# Substitutions in a nanobody against an HMA domain-containing protein

The target was an HMA domain-containing protein from Flavobacteriaceae.

Target sequence: MKQQIARIQVQNNFCERCKSSIQTKLTKIRDVSNVRLYPKESLVVFNFFRANELSDVLNALTEMGYPEEGERINRDTLLRSKWCMC

Starting nanobody, numbered sequentially along the chain: QLQLVESGGGLVQPGGSLRLSCEASGFTFSRANMYWYRQAPGKQRELVAFIYSSGETNYADSVKGRFTISRDNAKNTVYLQMNSLRPEDTAIYYCVTRIRVRGRYRNYWGKGTPVTVSS

Modelled complex:
């Protein structure tokens, strides 16, 4: 399986404190590596192998209040309010 | 303007087959990566398959060996052949692309096509 790169633009900005929390969460996902977070660009970059990892990262980001830009499905505004206060 | 229109969903018995189509317009389809997501009510979305502009494919473990993604660049269409369908495949299936617009990466979703697998 070839390692691939995902570049995910999220709807909400994150601060340096939230950056650390996101980093910790995403690096625990199996077969997800090289997580790079750009708060000013609201950008999340990582390496993965399979559709499984991409799903897992996108769902984790949504749960933390950072749904992907353009996403229309099952957004949970309650999760956003519970997460990071920047 | 970018549009993705899915079709081919419906009711099918367990063990049956369906072929989904997604017709695309408003972007350079031959250079785009195309994705099939699914989501059932109350569940997290799942990326079930994607296909690169090169034609290289990738599948979630839950569908590998049963689903086949393909593309026809002449018709600006991506397909999902779903064989050996199971009740747990019941979901709305979405055609998705991710492209860079004005320096930002954006997901574009089709309207979805519902698939129901039940006896």
């Amino acid at each position: 399986m070839k390692q691939q790169i995902a570049r995910i633009q999220v709807q909400n900005n994150f601060c340096e404190r939230c950056k650390s929390s996101i980093q910790t969460k995403l690096t625990k996902i199996r077969d997800v590596s090289n997580v790079r977070l750009y708060p000013k660009e609201s950008l999340v970059v990582f390496n993965f192998f399979r559709a499984n990892e991409l799903s897992d990262v996108l769902n984790a980001l949504t749960e933390m209040g950072y749904p992907e830009e353009g996403e229309r499905i099952n957004r949970d505004t309650l999760l956003r309010s519970k997460w990071c206060m920047c | 303007q970018l549009q993705l229109v899915e079709s081919g969903g419906g009711l099918v018995q367990p063990g049956g087959s369906l072929r989904l189509s997604c017709e695309a317009s408003g972007f350079t389809f031959s250079r785009a990566n195309m994705y099939w997501y699914r989501q059932a009510p109350g569940k997290q979305r799942e990326l079930v398959a994607f296909i690169y502009s090169s034609g290289e494919t990738n599948y979630a473990d839950s569908v590998k060996g049963r689903f086949t993604i393909s593309r026809d660049n002449a018709k600006n269409t991506v397909y999902l052949q779903m064989n050996s369908l199971r009740p747990e495949d019941t979901a709305i299936y979405y055609c998705v692309t991710r492209i860079r617009v004005r320096g930002r990466y954006r997901n574009y979703w089709g309207k979805g096509t519902p698939v129901t697998v039940s006896s």

Every structure and binding outcome described here was computed rather than measured.

## Trial 1: E56→W

In the starting nanobody, the first parent, E56 of CDR2 only grazed target K2. The predicted outcome of E56→W was improved engagement of the target. The tryptophan packed against target Q4, probably offering a broader surface than glutamate could, and this variant became the parent.

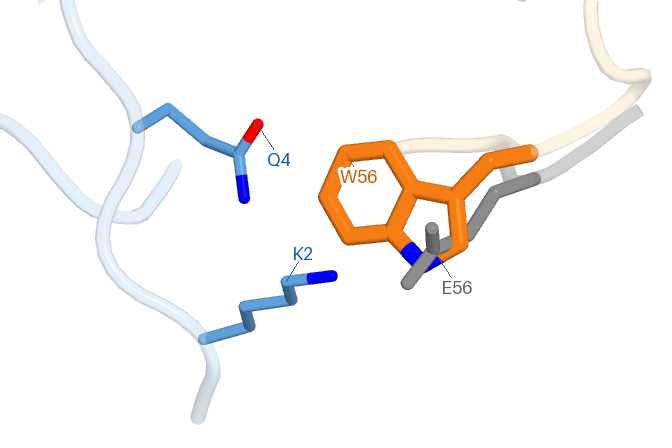
E56→W beside target K2 and Q4, with the old side chain gray, the new one orange and target residues blue. In every panel, a dashed line is a polar contact in that particular model; the text follows the consensus of the predictions, so the two can differ.

## Trial 2: G103→S

G103 of CDR3 lay at the edge of contact with target Q9. Swapped into the parent, G103→S left predicted binding about the same. Serine made equally little contact, suggesting that its hydroxyl had little to offer, and binder R98 lost its packing against target I8. Glycine was kept.

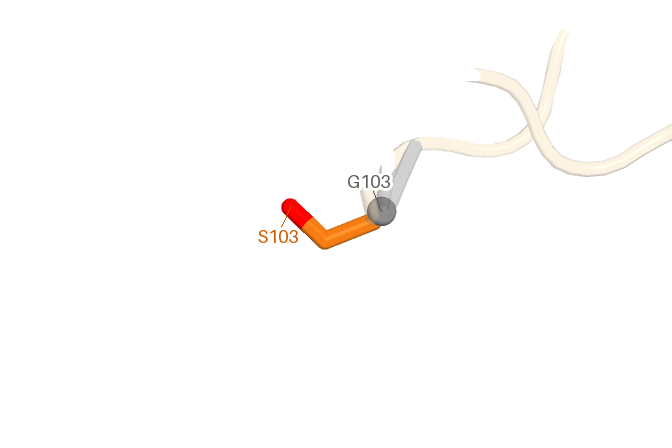
G103→S, with no target residue near enough to be drawn.

## Trial 3: R104→L

R104 of CDR3 rested against target Q9 and formed a salt bridge with target E69. Variant R104→L was modelled as a compromised binder and was dropped. Leucine preserved the packing but not the salt bridge, the likely cause of the loss. Binder N107 also lost contact with target G70.

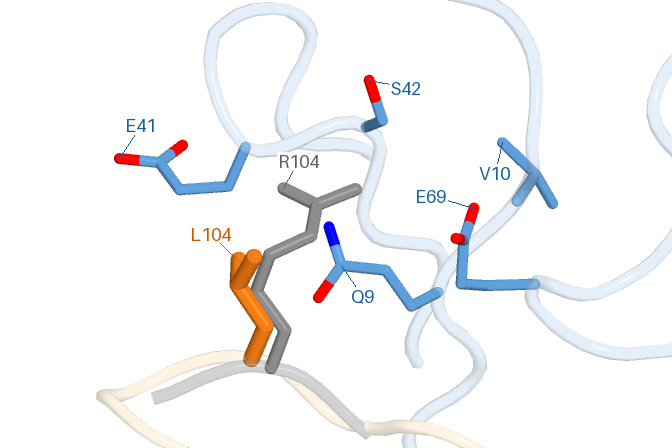
R104→L with target Q9, E41 and E69.

## Trial 4: W56→N and R102→G

Binder W56 lay against target Q4, while R102 of CDR3 had no steady partner on the target. Together, W56→N and R102→G brought a loss of predicted engagement, and the parent stood. Neither new residue held a target contact. The missing tryptophan packing or a more flexible loop may have contributed, but the trial did not separate them.

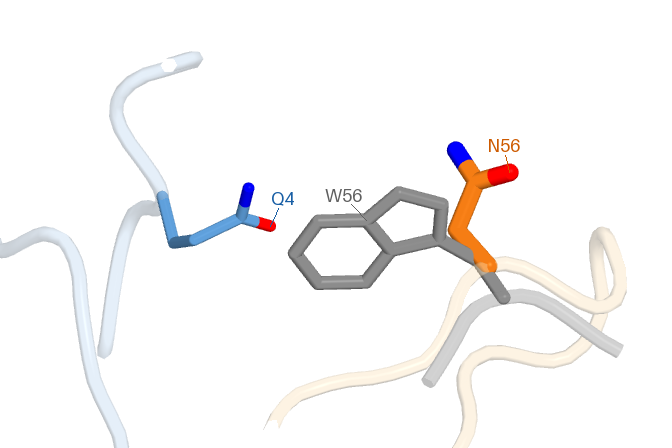
W56→N beside target Q4.

## Trial 5: Y105→D and N107→H

In CDR3, Y105 leaned on target R7, while N107 touched target E68 and G70, hydrogen-bonded to E68 and paired its backbone with that of target E69. Introducing Y105→D and N107→H impaired computed binding, and neither was kept.

Aspartate formed a salt bridge with target R7, and histidine retained the hydrogen bonds. However, packing against target G70 and I8 disappeared, and binder R100 came near the like charge of R7. These costs may have outweighed the new ion pair.

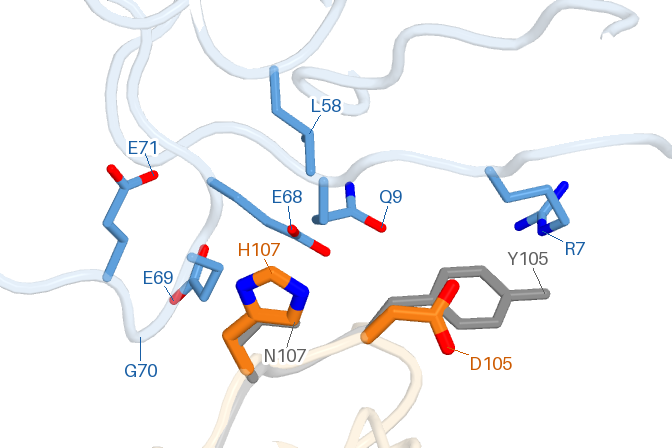
Y105→D and N107→H with target R7, Q9, E68, E69 and G70.

## Trial 6: F50→W

F50 of CDR2 nestled against target F48 and A51. Variant F50→W was predicted to be a severely compromised binder and was discarded. It could not be placed reliably on the target, perhaps because the larger indole did not fit the space that the phenyl ring had occupied.

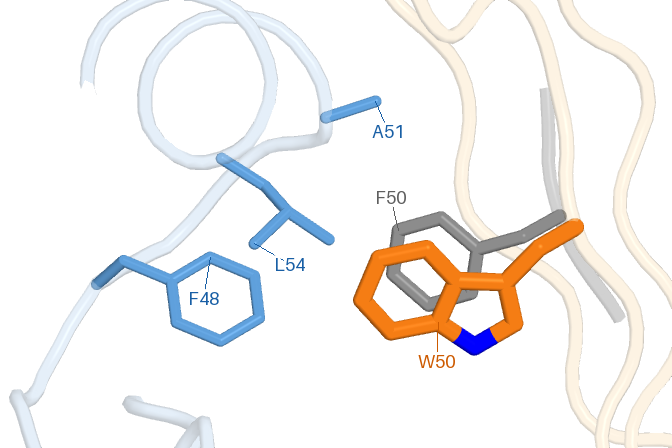
F50→W with target F48, A51 and L54.

## Trial 7: N58→V

N58 of CDR2 hydrogen-bonded to the backbone of target F49 and A51 and lay against target R50. The computed result of N58→V was better engagement, and the variant became the parent.

Valine kept the packing and gave up the hydrogen bonds, while binder Y59 gained a backbone-to-backbone bond with target A51. A compact, β-branched residue may have favored this pairing of main chains. The gain came despite lost packing of binder F50, W56 and R98 against target A51, Q4 and I8, respectively.

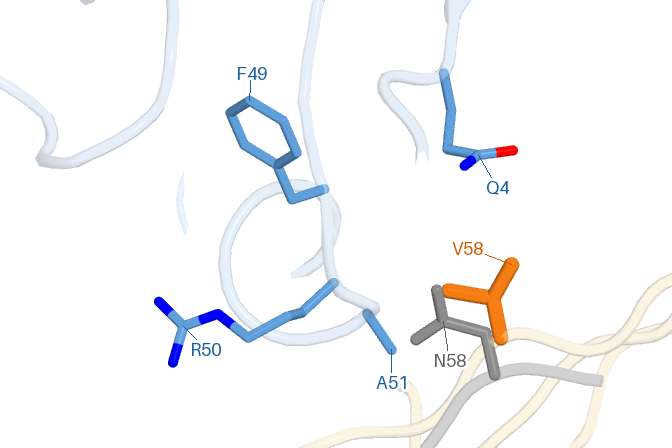
N58→V with target Q4, F49, R50 and A51.

## Trial 8: V58→F

Binder V58 sat against target R50. Placed in the parent, V58→F sharply impaired predicted binding, so valine stayed. No dependable model of the complex emerged; the ring was plausibly too bulky for a site so near the target's backbone.

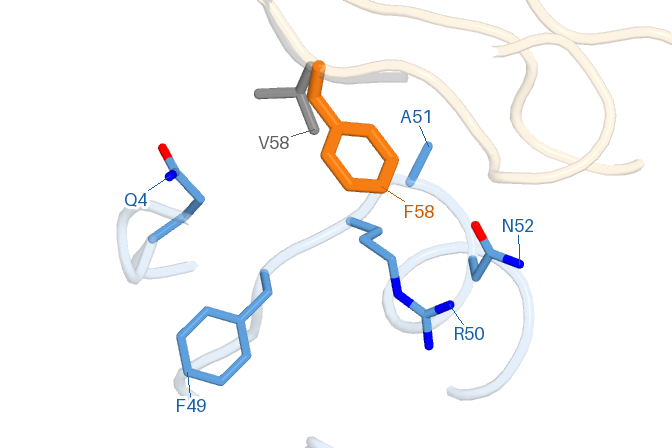
V58→F laid onto the parent's pose, with target Q4, F49, R50 and A51.

## Trial 9: R104→Q

Binder R104 now hydrogen-bonded to the backbone of target E41, besides contacting target Q9 and E69. Variant R104→Q behaved in the prediction as a far poorer binder and was set aside. Its position on the target was uncertain. Glutamine can donate hydrogen bonds, but probably could not make up for arginine's charge and reach.

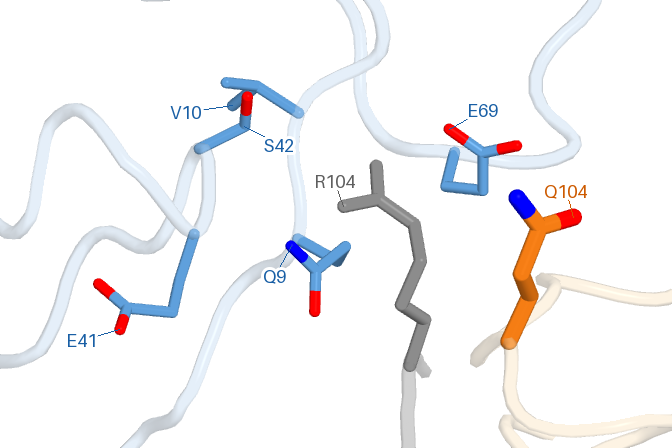
R104→Q laid onto the parent's pose, with target Q9, E41 and E69.

## Trial 10: Y52→W and N107→D

Y52 of CDR2 packed against and hydrogen-bonded to target Q4, while binder N107 lay along target E68, E69 and G70. The modelled outcome of Y52→W with N107→D was a large loss of engagement, and both were dropped. No reliable binding geometry was found. Replacing the phenol with a larger ring, or placing an acid beside the target's glutamates, could each have contributed.

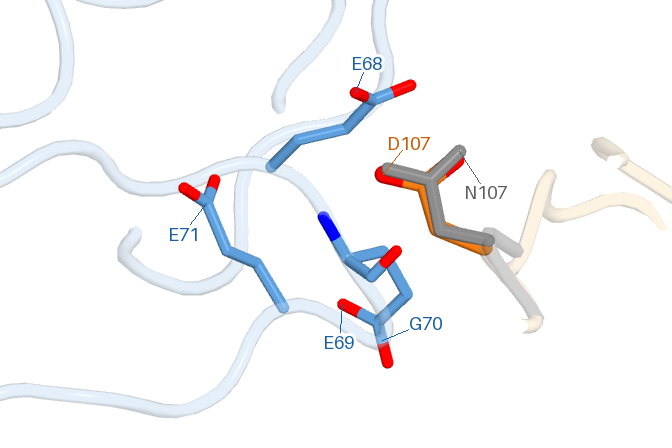
N107→D laid onto the parent's pose, with target E68, E69, G70 and E71.

## Trial 11: V58→Y

Binder V58 still rested on target R50. Swapping in tyrosine greatly weakened predicted binding, leaving the parent unchanged. As with phenylalanine, the complex could not be modelled with confidence, reinforcing the inference that this site lacked room for an aromatic ring.

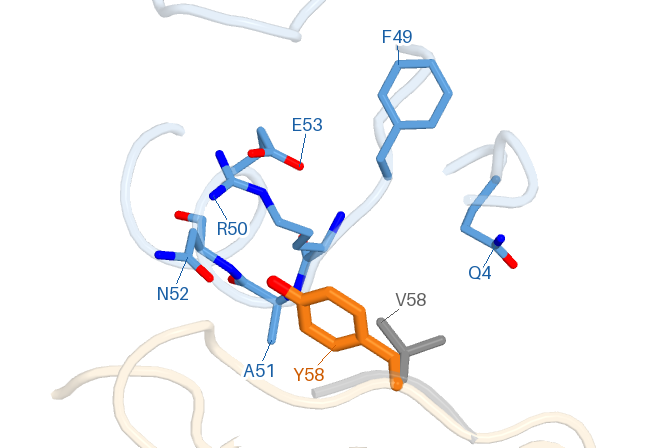
V58→Y laid onto the parent's pose, with target Q4, F49, R50 and A51.

## Trial 12: W56→N and N107→A

Binder W56 now lay against target K2, and binder N107 retained its contacts with target E68, E69 and G70. The variant carrying W56→N and N107→A was modelled as an improved binder and became the parent.

N56 merely brushed target K2. A107 lost the hydrogen bond to target E68 and the G70 contact, but kept the E68 packing and the backbone bond to E69. Binder V58 gained packing against target Q4, and binder R98 against target I8. Alanine may have let CDR3 settle more favorably, although neither substitution was tested alone.

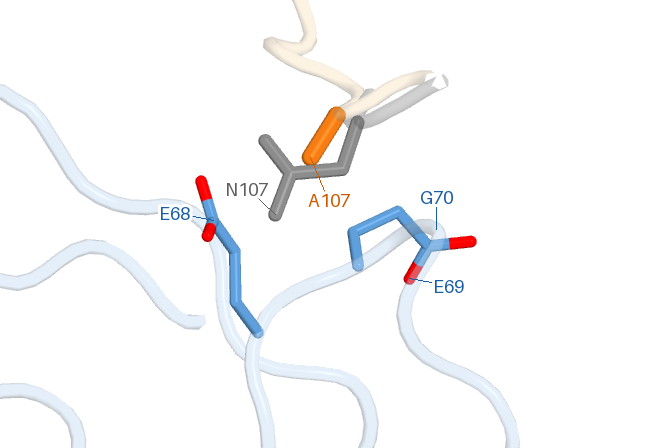
N107→A with target E68, E69 and G70.

## Trial 13: F50→E

Binder F50 packed against target F48. The predicted effect of F50→E on engagement was a loss, and phenylalanine was retained. Glutamate only skimmed target F48 and L54, and its charge was probably ill suited to that nonpolar patch.

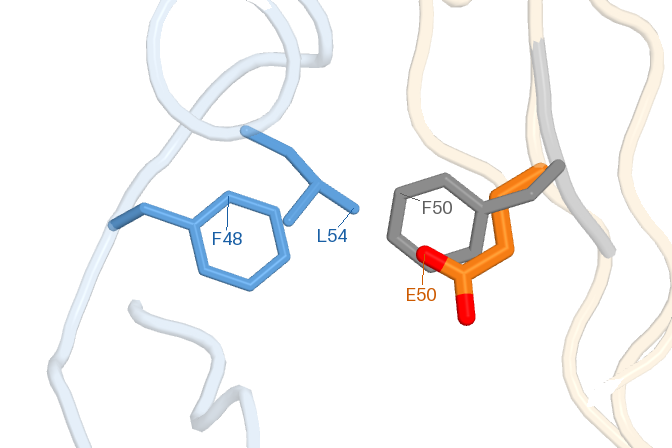
F50→E with target F48 and L54.

## Trial 14: V58→D

Binder V58 touched target Q4 and R50. Introduced into the parent, V58→D impaired modelled binding and was not kept. Aspartate formed a salt bridge with target R50 and a hydrogen bond to the backbone of target A51. Yet binder Y59 lost its backbone bond, binder D61 lost packing, and binder K64 approached the like charge of R50. The disturbance to these neighbors probably cost more than the new bonds returned.

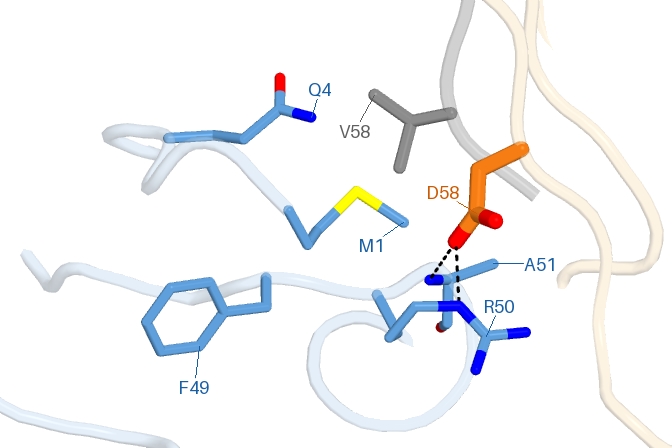
V58→D with target Q4, F49, R50 and A51.

## Trial 15: R104→D

Binder R104 engaged target Q9, E41 and E69. Variant R104→D was computed to be a weaker binder, so arginine remained. Aspartate packed against and hydrogen-bonded to target Q9 but lost the other partners, again suggesting a need for a long, positive side chain. The contacts did not explain why glutamine had cost more in an earlier parent.

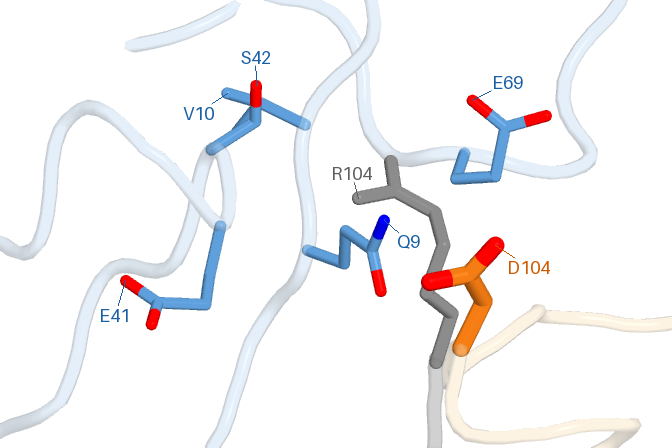
R104→D with target Q9, E41 and E69.

## Trial 16: V58→N and R98→K

Binder V58 contacted target Q4 and R50, while R98 of CDR3 lay against target I8 and formed a salt bridge with target E68. The outcome of V58→N with R98→K was essentially no change in predicted engagement, and the parent stood.

Asparagine recovered its bonds to the target backbone as binder Y59 lost its own. Lysine kept the salt bridge but packed against target E68 instead of I8. The contacts left unclear why valine's earlier advantage did not show here.

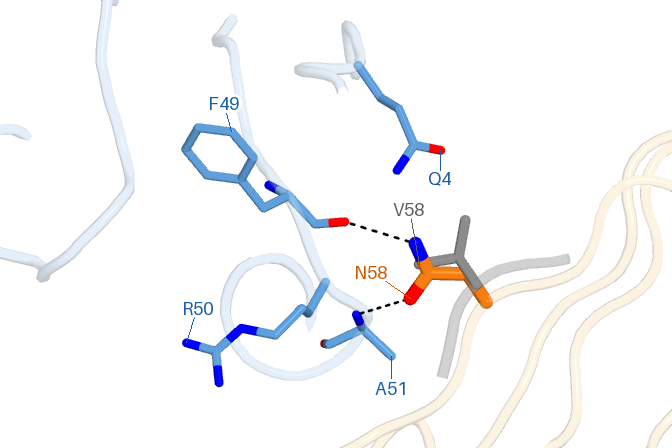
V58→N with target Q4, F49, R50 and A51.

## Trial 17: R98→Q

Binder R98 still spanned target I8 and E68. Swapped into the parent, R98→Q did not appreciably alter predicted binding and was not adopted. Glutamine exchanged those contacts for a hydrogen bond to the backbone of target R7, suggesting that positive charge was dispensable here.

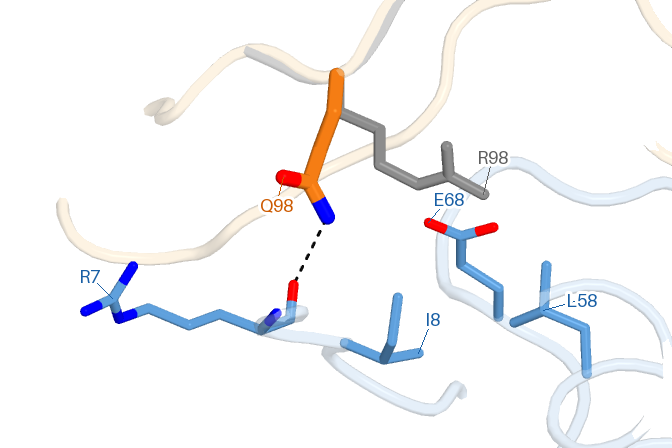
R98→Q with target R7, I8, L58 and E68.

## The final design and what the target favors

The best design was the variant from trial 12, which differed from the start by E56→N, N58→V and N107→A and was predicted to bind far better.

Final sequence: QLQLVESGGGLVQPGGSLRLSCEASGFTFSRANMYWYRQAPGKQRELVAFIYSSGNTVYADSVKGRFTISRDNAKNTVYLQMNSLRPEDTAIYYCVTRIRVRGRYRAYWGKGTPVTVSS

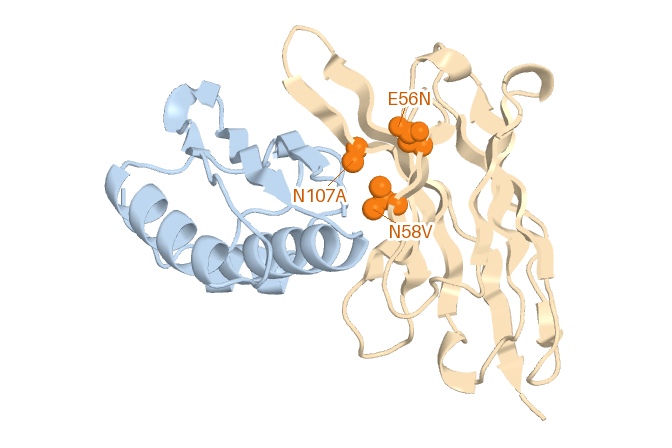
The final complex, with the target pale blue, the binder pale orange and side chains that differ from the start as orange spheres.

In the models, binder framework residues Y37, Q44, R45, L47 and D61 gripped the largely helical target stretch from R50 to E63, though none was varied. Binder Y52 held target Q4, and binder Y105 held target R7 and Q9; each was changed only within an unfavorable pair. Binder R106 added a salt bridge to target E69.

In CDR2, the predictions favor phenylalanine at 50 against target F48, and a compact, uncharged residue at 58, where valine accompanied backbone pairing between binder Y59 and target A51. In CDR3, they favor arginine at 104, reaching target E69 and E41, and accommodate alanine at 107 with its backbone bond intact. Binder positions 56, 98 and 103 appear more permissive. The predictions argue against tryptophan or glutamate at 50, aromatic rings or aspartate at 58, giving up arginine at 104, and adding a salt bridge at the expense of neighboring contacts.